Engineer: Which surface of the target does this binder cover? The target is a DUF302 domain-containing protein from Azospirillum, and the starting design is a 63-residue minibinder.

Target: MHSDATSRLVDAVVRTRHMLDAARRSTIEHFGEGPRDRGKSAVLMDIRDLHDRIIRPIIESRQPIVRDVGTVWFQEDIGLVHEMPRAIVHFTSVDSAEDAPHAYMTIHVGEDGTTSVSENFLTPVKTTDVRTCRLDDLDSEAVALMVDRFLAKAIQG

Starting design: SEELEELRRLLLRLADRAAREGRPEDAEALASAYFFLEDVKRAYPPSSPIYQEVLRFFRRYRR

The two are predicted to dock like this:
């Protein structure tokens, strides 16, 4: 169980994010946000499909495979108000040492379908590998390969 | 800043602990904080009032 200090820190971050999002949302409402936000909704629906129908099931199916060495888990990160949500795949080692490796892969779809995929390895110096692709190319087979390659690197070090 | 990076490292360690302990909601919240601070650092210079307000806010929780 994490400490009371940890809980307060999490609360502080949540409140700060809400405050900044509210301030940015107020600016949007002042300048008439509707048509721009509607123009983004088609890509957002495609991102929802990617996250919910492809990435999340793949991550869930991999957890039993890796459970002896760690936990693979999925995070959907909202980002700042004008950004599209990101899919973040984490690998957390069973090793609890302070210098234990941590890894995450980010899949970030832009408004035009251009997609950035980064792999980040923290051992303890951060190494980042970035490439681009198209949202239309991210079917189940492509994402599974991507995740499996990432996990193999995260596990082997 | 060093202080912001120290906070980020702490957040990620706590997210890992939460994930390891089977608390996914806590892990997600802590990881969100980690990426939020990265976004603030990327989007705003340290001289920015927003950046300084974020630092002041989180300093209270370091002590």

Analyst: It covers a helix near the target's N-terminus, the face of the neighbouring strands and some adjoining loops. The binder's first two helices reach both the target's helix and its strands, while the third lies against the target's helix. All structures and binding effects here are computed by a model that judges the interface, and none is measured.

Engineer: With the starting design as the current lead, what do E21Y and A27Q do together?

Analyst: They bring a large predicted loss. Binder E21 has no lasting target contact, while A27 sits against target W73. The candidate cannot be placed reliably, so its contacts are unknown. Glutamine may be too bulky beside that tryptophan, but the two swaps cannot be separated.

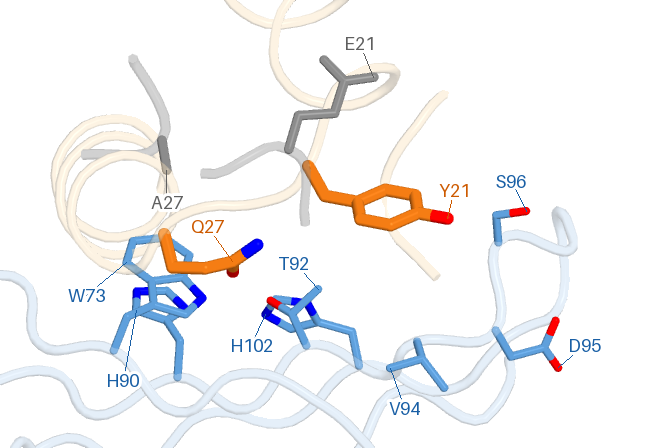
E21Y and A27Q are laid onto the earlier pose near target W73, T92 and V94, with old side chains gray, new ones orange and target residues blue. In every panel, a dashed line is a polar contact in that particular model; only those that persist from model to model count as bonds in the text.

Engineer: What about D16T with Y34I?

Analyst: That is also a large predicted loss. In the current lead, D16 hydrogen-bonds to target T92 and H102, and Y34 rests on target Y104. Branched replacements might fail to reach those partners, but no dependable pose emerges, and either swap could be responsible.

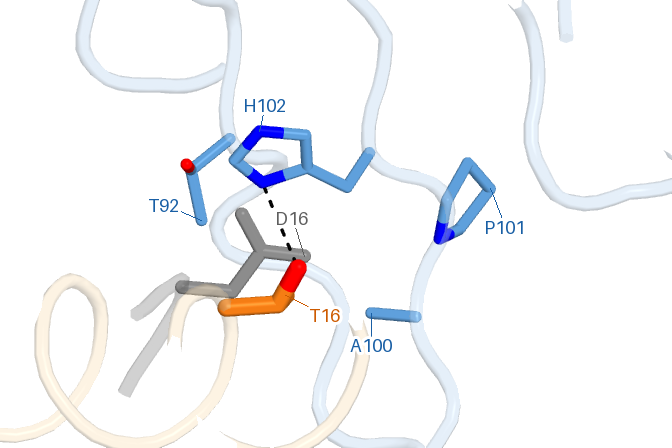
D16T is shown with target T92, A100 and H102.

Engineer: And P24F alone?

Analyst: It gives a predicted gain and becomes the current lead. The proline, in binder helix 2, makes no consistent contact, whereas phenylalanine lies against target T71 and W73. Covering that strand surface with an aromatic ring probably explains the gain. Binder D26 and A29 also pick up contacts with the target's helix, while binder R20 leaves target V94 and binder Y34 leaves target Y104.

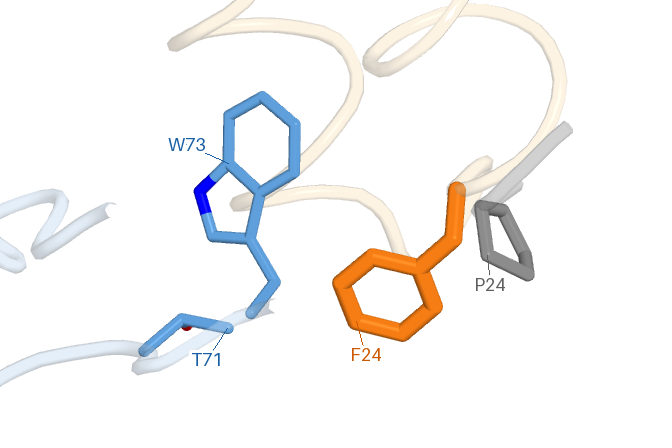
P24F is shown beside target T71 and W73.

Engineer: How does S32H fare?

Analyst: The result is a predicted loss. This serine in binder helix 2 only grazes target R17, Q75 and D77, and histidine hydrogen-bonds to the latter two. However, binder D26, A29 and L30 lose contacts with target T6 or V10. The larger ring may win its bonds at the expense of packing nearby.

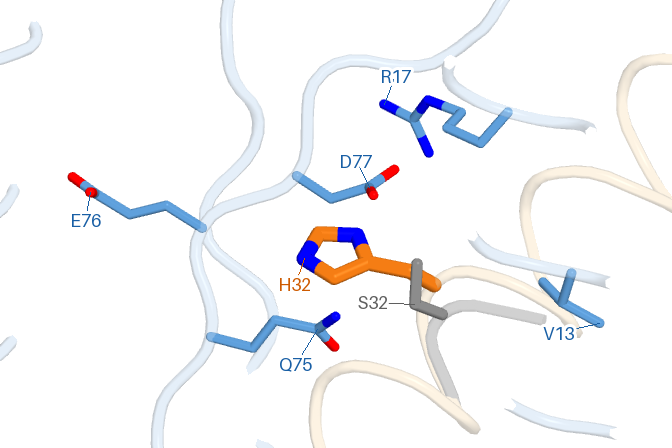
S32H is shown among target R17, Q75 and D77.

Engineer: What happens with V54A, in helix 3?

Analyst: The prediction is essentially unchanged, so the current lead stays. Valine only brushes target T16 and L20, and alanine has no regular partner, suggesting there is little to lose. Binder L30 and F36 give up contacts with target T6 and R17, respectively, at no evident cost.

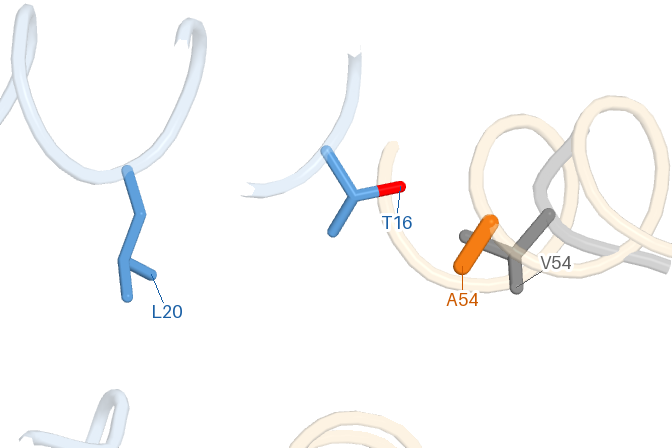
V54A is shown near target T16 and L20.

Engineer: Suppose the candidate carries D16Q and F57R.

Analyst: It comes out level in the prediction and is not kept. Glutamine still touches target T92 and H102, though it hydrogen-bonds only to H102. In binder helix 3, position 57 trades target A12 for T16 and M19, farther along the same helix. The swaps could each be neutral or could offset one another.

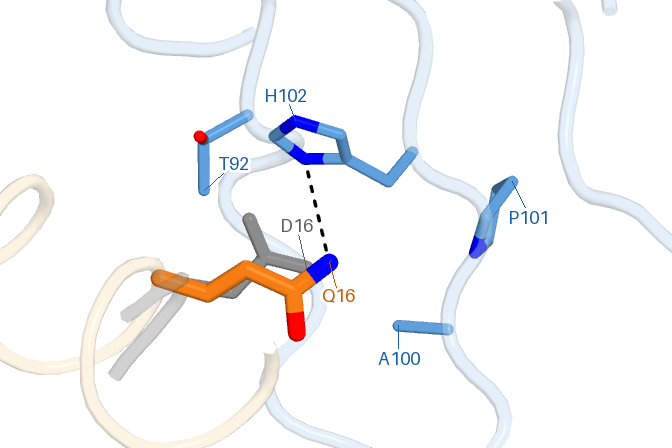
D16Q is shown with target T92, A100 and H102.

Engineer: And F57R paired with E21L?

Analyst: That pair yields a predicted gain, and both swaps join P24F in the current lead. The binder shifts, and position 57 moves from target A12 to A22 and A23, where arginine's long hydrocarbon stem may suit the small nonpolar side chains. Binder position 21 stays peripheral, skimming target H2 before and T6 and L9 after.

Elsewhere, binder L14 meets target L9, binder A15 meets target W73, and the backbone of binder E25 hydrogen-bonds to target R17, while some helix 2 contacts disappear. The gain may come from this overall reseating, and neither swap can take the credit alone.

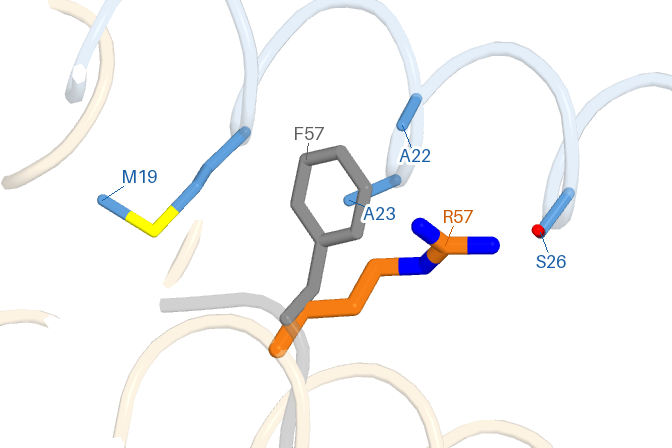
F57R is shown near target M19, A22 and A23, with the old binder laid onto the new pose.

Engineer: What follows from F24P and D26N?

Analyst: A large predicted loss. Binder F24 covers target T71 and W73, while binder D26 touches target V13 and forms a salt bridge with target R17. Neither replacement holds a contact, and the pose moves. Removing the ring plausibly hurts, given the earlier P24F result, but removing the negative charge may contribute too.

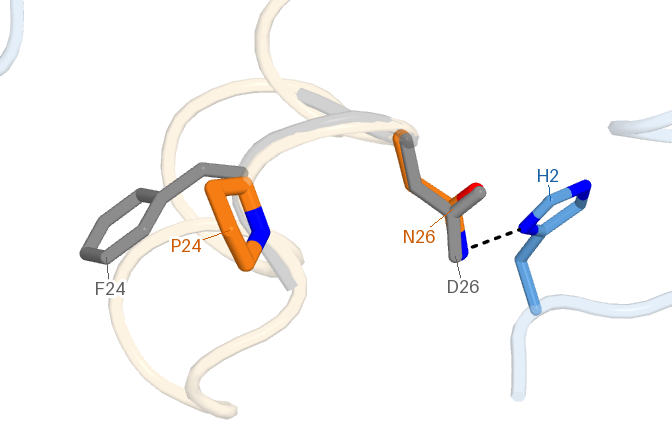
F24P and D26N are shown with target H2, with the old binder laid onto the new pose.

Engineer: What does D16Q do by itself?

Analyst: It makes no appreciable predicted difference, and aspartate stays. Glutamine again keeps the packing against target T92 and H102 and the hydrogen bond to H102. This suggests that neither the negative charge nor the bond to target T92 is essential.

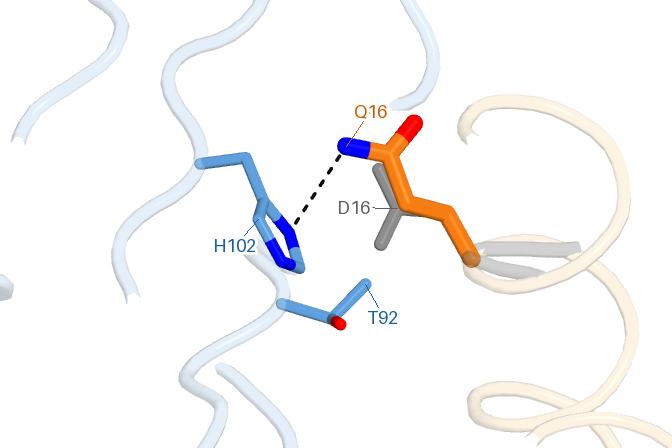
D16Q is shown beside target T92 and H102.

Engineer: How about I50V?

Analyst: Predicted binding holds steady, and the swap is not carried forward. In binder helix 3, isoleucine contacts target T27 and H30, while the shorter valine retains just H30. The position seems able to spare one carbon.

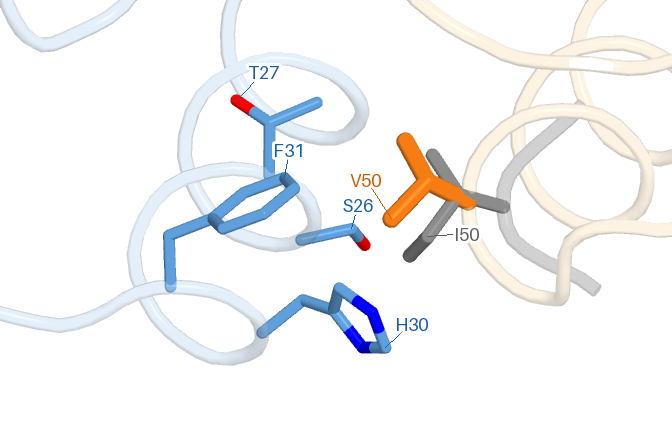
I50V is shown near target T27, H30 and F31.

Engineer: What if D16Q and I50V are combined?

Analyst: There is neither a predicted gain nor a loss. Glutamine again keeps its hydrogen bond to target H102, valine now only grazes target T27, and binder F24 adds a contact with target Q63. Two separately tolerated swaps remain tolerated together, and the current lead stands.

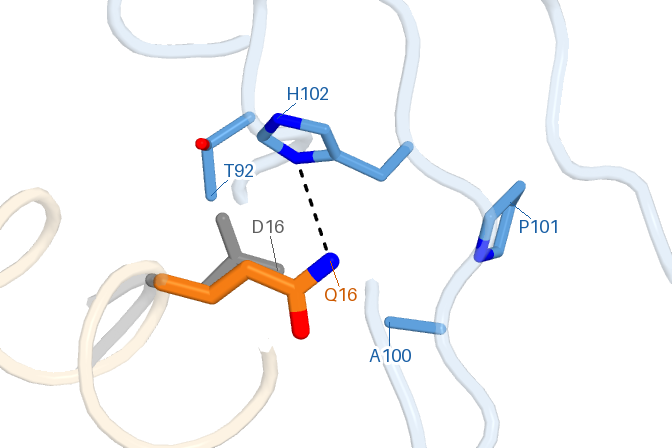
D16Q is shown against target T92, P101 and H102.

Engineer: Where does A29V come out?

Analyst: About even with the current lead in the prediction, so it is not adopted. Alanine in binder helix 2 touches target R17, and valine reaches target V13 and T16 as well. But target R17 loses its hydrogen bond to the backbone of binder E25 and its salt bridge to binder D26. Extra packing and lost polar contacts may cancel.

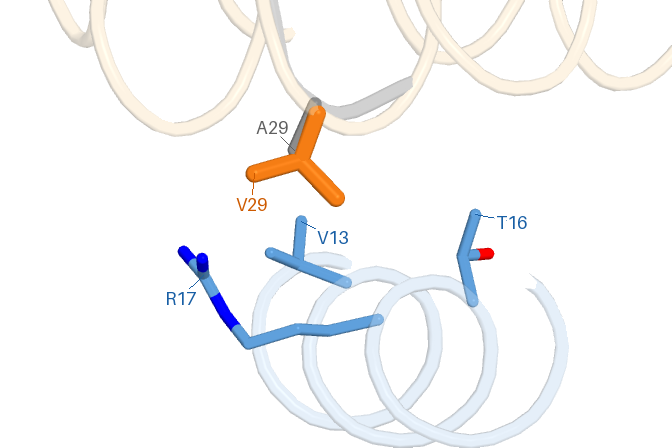
A29V is shown with target V13, T16 and R17.

Engineer: And A29V together with I50V?

Analyst: Again the prediction hardly moves, and neither swap is kept. Binder V29 makes the same trade of wider packing for the polar contacts at target R17. Binder position 50 touches target H30 and F31 in place of T27 and H30, which suggests its exact partners matter little.

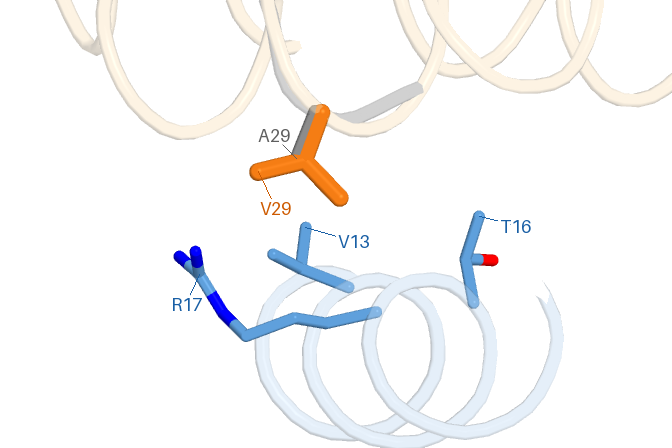
A29V is shown facing target V13, T16 and R17.

Engineer: What is the effect of L30V?

Analyst: No real change is predicted, so leucine stays. Both side chains reach from binder helix 2 to target V13 and T16, and the smaller hydrophobe apparently suffices. Binder E25 and E28 lose hydrogen bonds, and binder R42 gives up its salt bridge with target E83 and approaches the like-charged target K126. The contacts do not explain why those changes cost nothing evident.

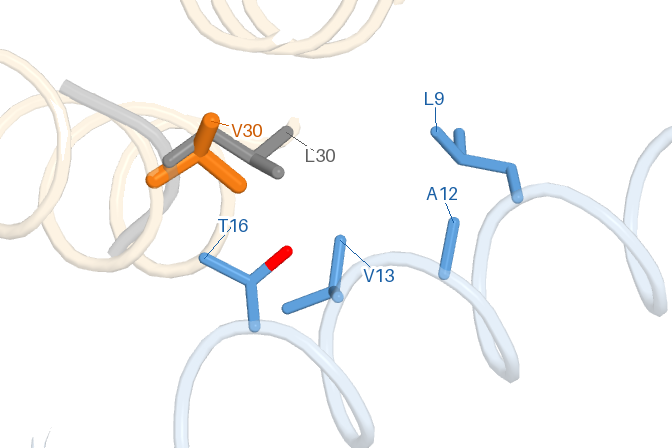
L30V is shown near target L9, V13 and T16.

Engineer: How does a candidate with A19M and E28R compare?

Analyst: It shows a predicted loss. In binder helix 1, A19 touches target W73, and methionine extends to target T71 and T92 too. In helix 2, arginine stays against target Q75 and bonds to it through its own backbone, but loses glutamate's hydrogen bond to the backbone of target E76. Binder L14, A15 and F24 also come off target L9, W73 and T71, respectively. Methionine may crowd its neighbours, though the charge reversal could equally be at fault.

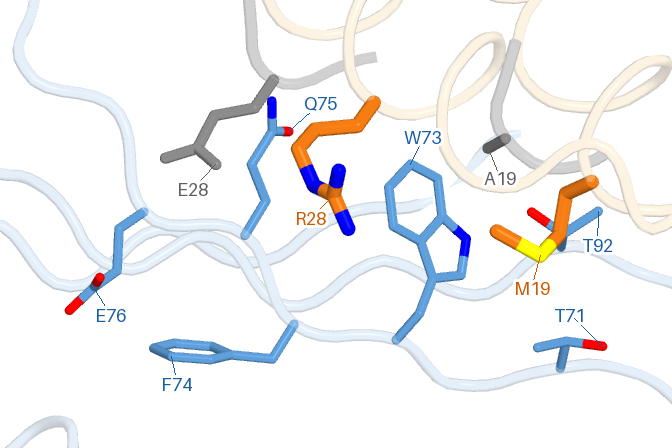
A19M and E28R are shown among target T71, W73, Q75, E76 and T92.

Engineer: What about D16H?

Analyst: Histidine brings a predicted loss. It still lies against target T92 and H102, and hydrogen-bonds to target H90, T92 and the backbone of F91. Yet it lacks the bond to target H102 that aspartate and glutamine share. The pose shifts, and binder L14, A15 and E25 lose contacts. A rigid ring may fit here only by displacing the binder.

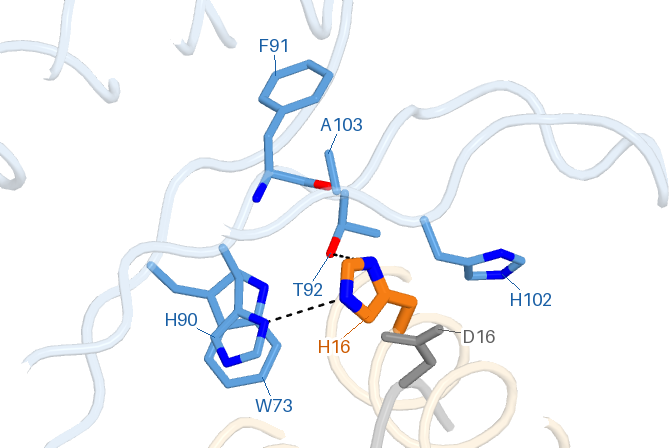
D16H is shown with target H90, F91, T92 and H102.

Engineer: How does V54A behave in the current lead?

Analyst: It is neutral in the prediction once more, and valine stays. Valine has just a glancing contact with target A23, and alanine has no persistent one. Binder I50 and Y61 gain contacts while binder F36 leaves target T27. In both backgrounds, position 54 appears to contribute little.

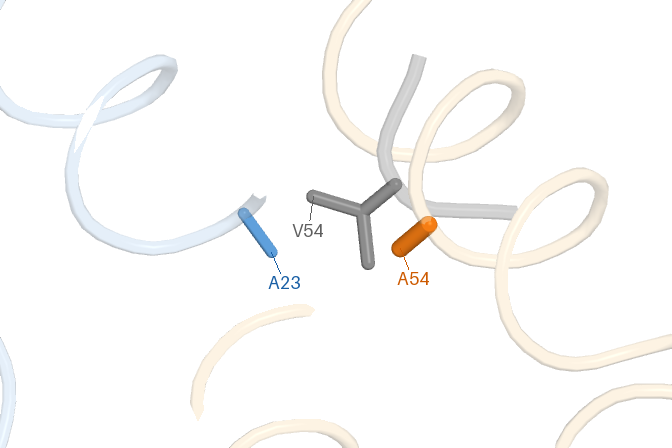
V54A is shown beside target A23.

Engineer: Which design is best overall?

Analyst: The one carrying E21L, P24F and F57R, a large predicted gain over the start with a confidently modelled interface.

Final design: SEELEELRRLLLRLADRAARLGRFEDAEALASAYFFLEDVKRAYPPSSPIYQEVLRRFRRYRR

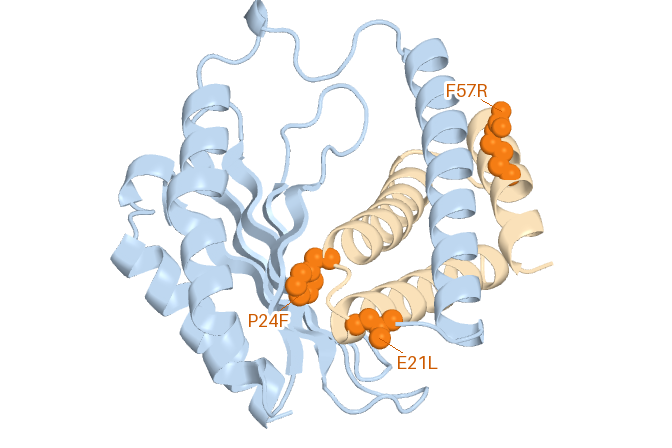
The whole final complex is shown with the target pale blue, the binder pale orange and the side chains of E21L, P24F and F57R as orange spheres.

Engineer: So what does this target want from a binder?

Analyst: The predictions favor close nonpolar cover around target W73. The clearest evidence is for phenylalanine at binder position 24, with alanines at 15, 19, 27 and 31 meeting the same tryptophan. At binder position 16, they favor aspartate or glutamine, both able to hydrogen-bond to target H102.

Along the target's helix, they favor binder L21 and R57 as a pair, in a pose where binder D26 forms a salt bridge with target R17. Binder positions 29, 30 and 50 accept valine, and 54 accepts alanine, without a predicted gain. The modelled interface also includes binder F35 against target I88, H90 and Y104, binder F36 against target L20 and L80, and salt bridges from binder R13 and D39 to target E98 and R86, though no swap tests these.

The predictions argue against histidine at binder positions 16 and 32. They also disfavor E21Y with A27Q, D16T with Y34I, F24P with D26N, and A19M with E28R, each judged only as a pair. Above all, they suggest avoiding a larger side chain that gains contacts of its own while pulling its neighbours off the target.